# Fitting a nanobody to tRNA pseudouridine synthase B

How does a binder grip a surface where small hydrophobic side chains sit among acidic groups and exposed backbone? Covering the greasy parts releases water, but any polar group buried along the way needs a new partner. That is the problem posed by this site on tRNA pseudouridine synthase B from Betaproteobacteria. All structures and binding effects described here are predicted by computer, and none is measured in a lab.

The target sequence: MAKRRGQVLDGVVLLDKPEGLSSNHALQRARRTLDAAKAGHTGTLDPFATGLLVCCMGKATKIAGAMLNADKSYVATVRFGEETDSGDLTGHVVAKAPAEFAGVDEAALREVLSRFIGTIEQIPPMYSALKRDGKPLYEYARAGIELEREPRQVTIHGIELLACDGMTAQIDVACSKGTYIRTLAQDIGRALGCYGHLSALRRTQVGPFSLSHAVALDVLQAMPDPKQVLLPMNELPAGLVPVKH

The starting nanobody: QVQLVESGGGSVQAGGSLRLSCAASGRTSGLKAMAWFRQAPGKERENVAVILINNGRPYYAESVKGRFTISRDNAKNTVYLQMNSLKPEDTAVYYCAALVSERYGGGPPRIYRYWGQGTQVTVSS

Numbering runs sequentially along each chain, without an antibody scheme, so any residue numbered above 125 belongs to the target.

The site spans target residues S212 to V229. D218, V219, A222, Q228 and V229 lie in helices, while S212 to A216, M223 and P224 lie in loops. In the starting model, the nanobody's CDR1 meets D218 and V219, and CDR3 touches V219 and A222. CDR2 stretches from S212 to V229, with framework residues alongside it around P224 and Q228. Each variant is built on the working design, the best one so far, and compared with it.

## R57F

R57F, in CDR2, ranks far lower. The binder's R57 rests against target H213, and with phenylalanine there the nanobody has no reliable placement. An aromatic ring can pair well with histidine, but this spot may need arginine's reach or polar tip. R57 stays.

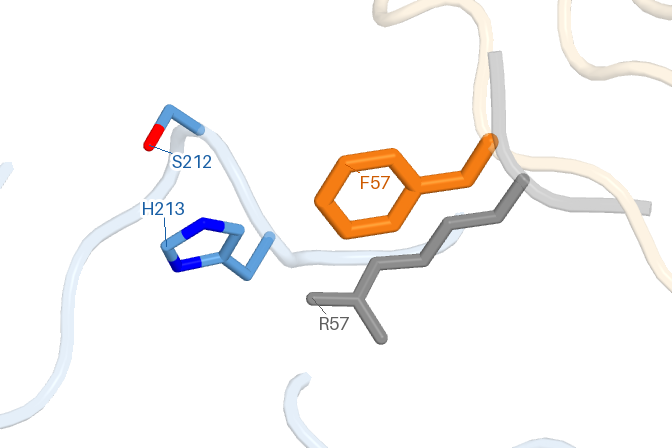
R57F near target S212 and H213, with the old side chain in gray, the new one in orange and target residues in blue. In every panel, a dashed line is a polar contact in that particular model; a bond that most other predictions lack is treated as absent in the text.

## K32L

K32L, in CDR1, is expected to hurt badly. Lysine lies against target D218 and V219 and forms a salt bridge with D218, whereas the leucine variant settles into no convincing pose. Leucine offers hydrocarbon but no charge, which probably suits the neighboring aspartate poorly. The change is dropped.

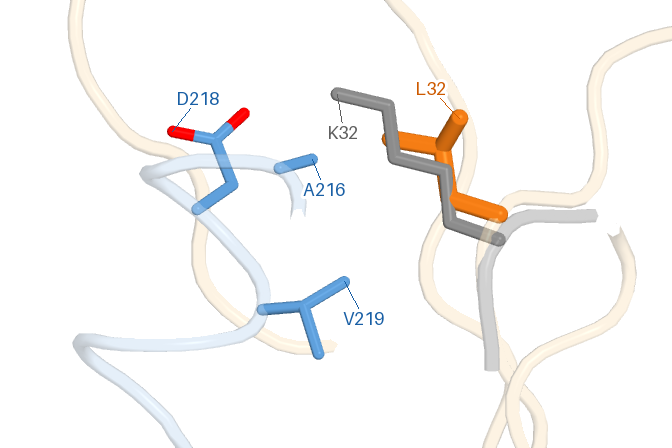
K32L with target A216, D218 and V219.

## V100K and E102R

For V100K and E102R, both in CDR3, the predicted effect is negative. Neither original residue holds a steady contact. K100 also stays clear, and R102 only grazes target D218.

The larger differences lie elsewhere. Binder K32 gives up its D218 salt bridge and V219 contact, pairing with target D16 and approaching the like-charged R202. Binder Y112 loses its hydrogen bond to A222. The added positive charge may disturb the fit, though neither change can be blamed alone. Both are discarded.

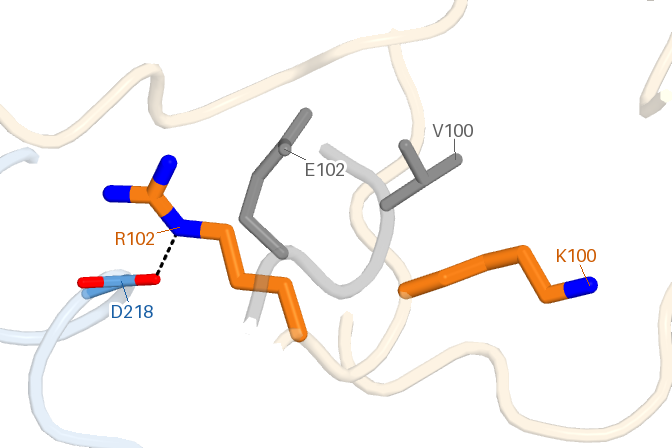
E102R and V100K with target D218.

## R103K

With R103K in CDR3, the ranking is essentially unchanged. Arginine has no lasting contact, while lysine reaches target E19 and forms a salt bridge. Binder R110 also comes to rest against D218. The new ion pair may only repay the cost of taking its charges out of water. The working design keeps R103.

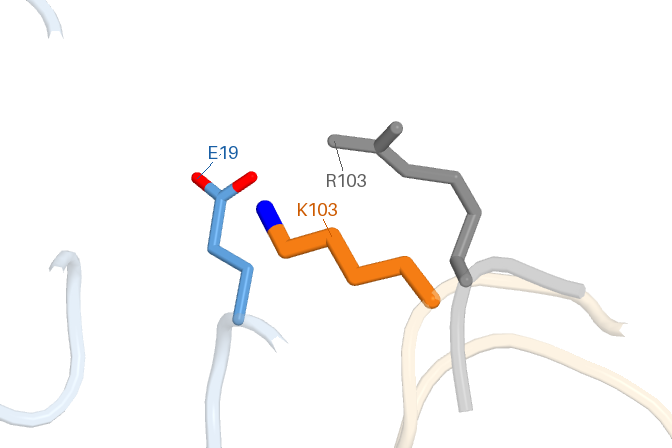
R103K with target E19.

## Y59L

The CDR2 change Y59L has a strongly negative predicted effect. Tyrosine lies across target M223, Q228 and V229, and with leucine the binding geometry becomes uncertain. Hydrophobic character alone seems insufficient, perhaps because a short, branched chain cannot cover the same surface as a flat ring. Y59 is retained.

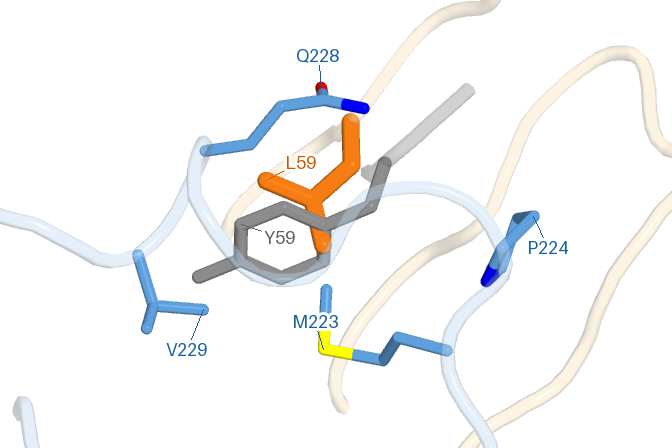
Y59L with target M223, P224, Q228 and V229.

## Y59M and L99N

Combining Y59M in CDR2 with L99N in CDR3 gives a variant that ranks far lower. It removes the ring that meets M223, Q228 and V229, and puts a polar amide where leucine touches V219. No dependable pose remains. Either loss of packing could be responsible, and neither change is kept.

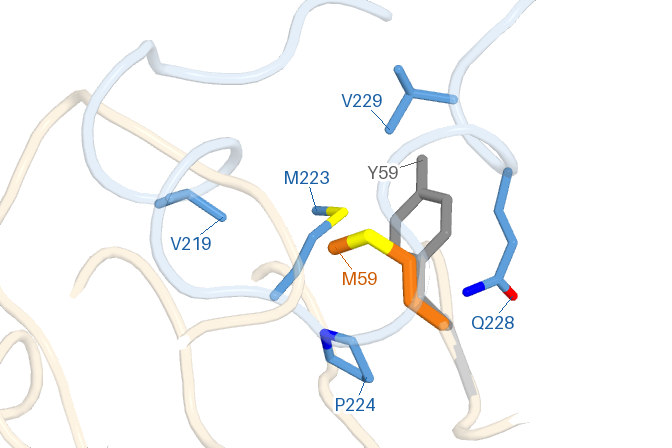
Y59M, with the variant laid onto the earlier design's pose, beside target V219, M223, P224, Q228 and V229.

## Y112R

Y112R, in CDR3, is expected to help. Tyrosine touches target A222 and hydrogen bonds to its backbone, while arginine makes no persistent contact. The binder also loses the salt bridges from K32 to D218 and from K65 to D225, along with the contact between V50 and M223. These losses do not explain the gain. The variant becomes the working design.

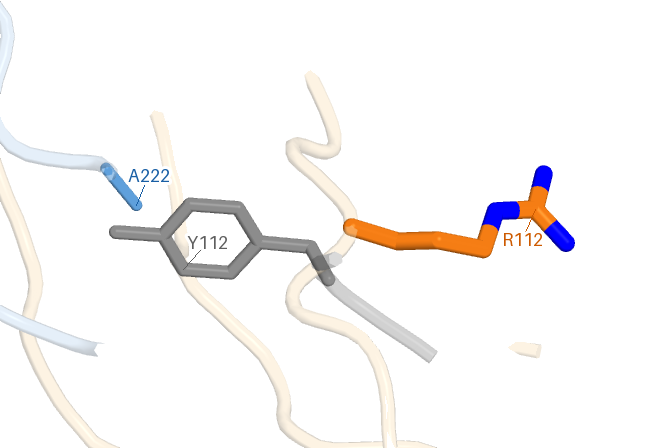
Y112R with target A222.

## Y59S

Back in CDR2, Y59S ranks much lower. Tyrosine's contacts with M223, Q228 and V229 give way to a complex that cannot be modelled with confidence. Serine keeps a hydroxyl but has little reach or surface. Together with the leucine result, this suggests that the ring itself matters. Tyrosine stays.

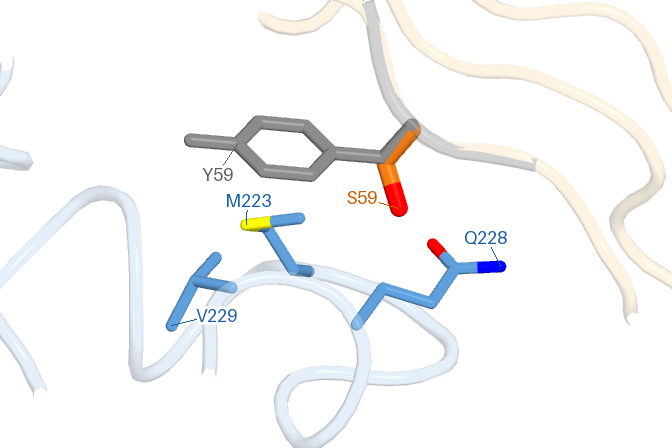
Y59S, with the variant laid onto the earlier design's pose, beside target M223, Q228 and V229.

## L31I and Y104S

The variant with L31I in CDR1 and Y104S in CDR3 ranks higher. Neither position has a stable target contact before or after, so the interface offers no explanation. Moving a branch point and removing a ring could affect loop shape, but that is conjecture. Both changes are carried forward, their separate effects unknown.

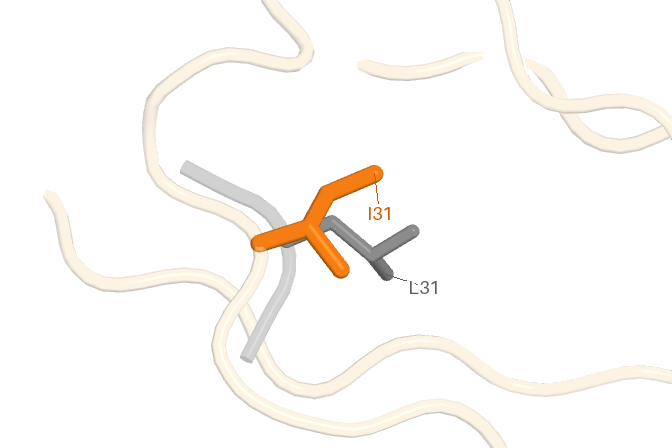
L31I, with no target residue close enough to be drawn.

## I111L and R113E

Together, the CDR3 changes I111L and R113E are expected to hurt severely. In the current working design, I111 sits against target D218 and A222, and R113 hydrogen bonds to the A222 backbone. Leucine keeps only the D218 contact, and glutamate finds no steady partner.

Losing hold of A222 is a plausible cause, since a charged glutamate cannot donate hydrogen bonds as arginine does, and leucine branches differently from isoleucine. Their individual effects cannot be separated, and both are dropped.

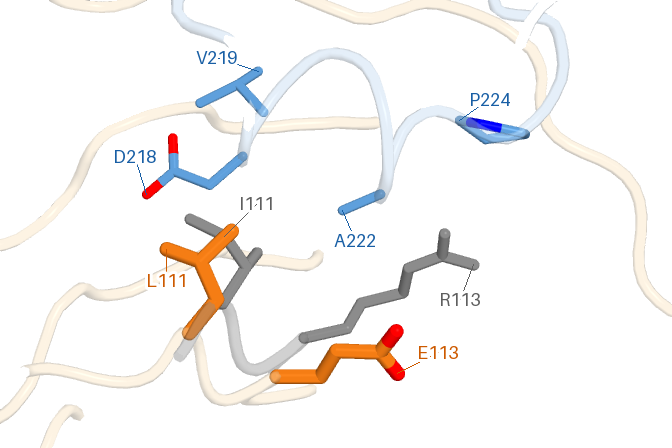
I111L and R113E with target D218, V219, A222 and P224.

## S101V

For S101V in CDR3, the predicted effect is sharply negative. Serine just brushes target D218, while valine presses against it. Crowding a carboxylate with methyl groups may displace water without replacing its hydrogen bonds, making the closer contact costly. The working design keeps serine.

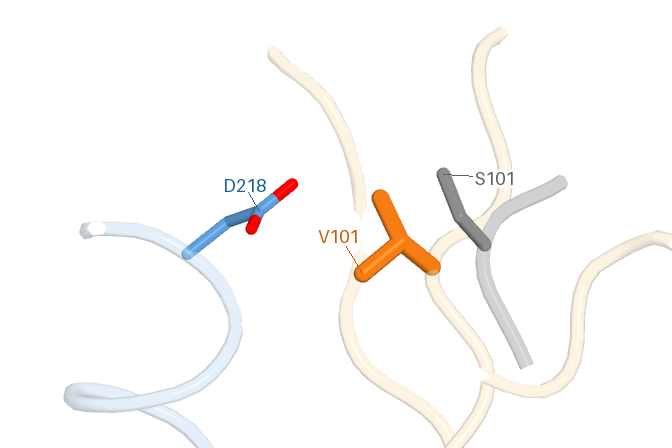
S101V with target D218.

## K32R

K32R, in CDR1, has a positive predicted effect. By this stage, lysine touches target V219 but no longer pairs with D218. Arginine keeps the V219 contact and restores the salt bridge, probably helped by its longer reach and broad guanidinium group. This fits the K32L result, as the position seems to favor a hydrocarbon stem with a positive tip. R32 joins the working design.

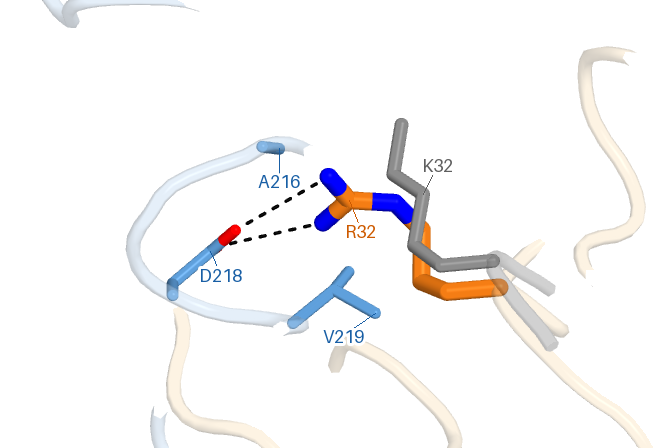
K32R with target A216, D218 and V219.

## R57N and I111G

R57N in CDR2, paired with I111G in CDR3, ranks far lower. Beforehand, R57 leans on target H213 and I111 on D218 and A222. Afterward, the nanobody has no trustworthy position. Asparagine shortens one side chain, while glycine removes the other and may loosen the loop. Either could account for the result, and both are left behind.

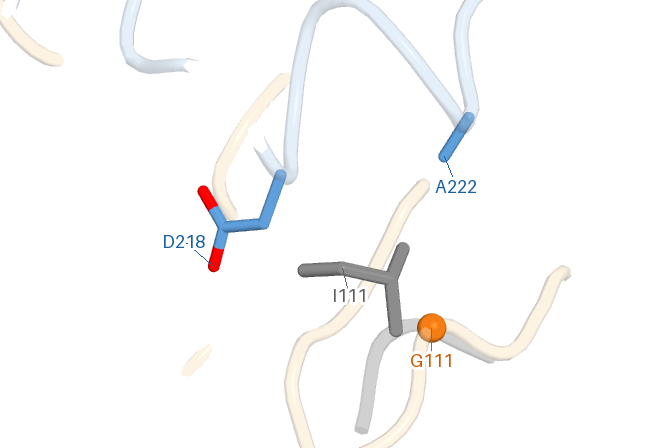
I111G, with the variant laid onto the earlier design's pose, beside target D218 and A222.

## N54D and P108D

N54D in CDR2 and P108D in CDR3 are together expected to help. N54 makes glancing contact with target A214, whereas D54 makes no consistent contact, and neither does either residue at position 108. The pair adds negative charge and removes a proline's backbone constraint, but the contacts leave the benefit unexplained. Both changes are kept.

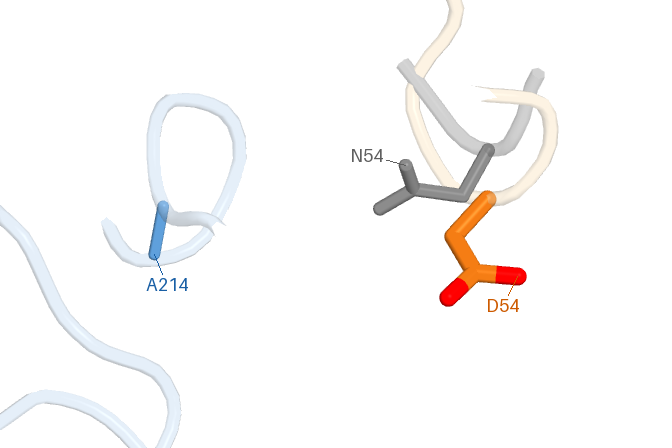
N54D with target A214.

## The design with L31I, K32R, N54D, Y104S, P108D and Y112R

This working design is the best overall. It ranks far higher than the start, and its interface is predicted with confidence.

Its sequence: QVQLVESGGGSVQAGGSLRLSCAASGRTSGIRAMAWFRQAPGKERENVAVILIDNGRPYYAESVKGRFTISRDNAKNTVYLQMNSLKPEDTAVYYCAALVSERSGGGDPRIRRYWGQGTQVTVSS

Of the changed residues, only R32 steadily contacts the target. The rest of the modelled interface uses side chains present from the beginning.

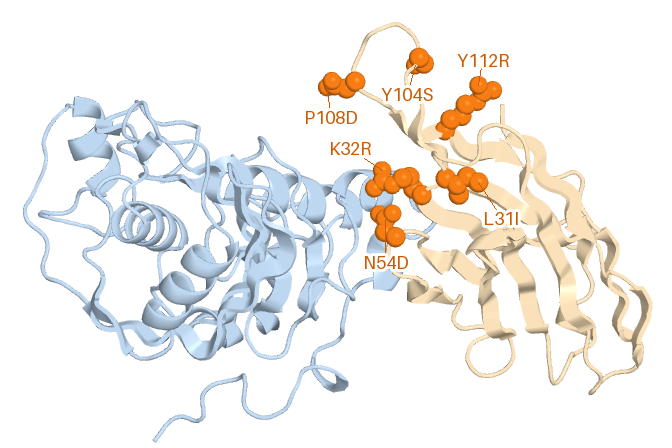
The whole final complex, with the target in pale blue, the binder in pale orange and side chains that differ from the start as orange spheres.

## What this target wants from a binder

The predictions favor a long, positive side chain at binder position 32, preferably arginine, to pair with target D218 while covering V219. They favor tyrosine at 59, spread over M223, Q228 and V229, and arginine at 57 against H213. Around A222, they support hydrophobic L99 and I111 and a hydrogen bond donor such as R113, although that evidence comes only from paired changes.

Other binder residues complete the modelled interface but remain untested. F37, N47 and V50 gather around target P224, and L52 meets V215. N55 hydrogen bonds to the backbone of S212 and A214, and Y60 makes a backbone hydrogen bond with Q228.

The predictions disfavor smaller, nonaromatic residues at 59, phenylalanine at 57, and hydrophobic replacements at 32 or 101 beside D218. Adding positive charge at 100 and 102 together is also expected to hurt. Overall, they favor preserving the central packing, giving D218 a charged partner, and exploring loop positions at or beyond the edge of the interface, where gains can appear without new contacts.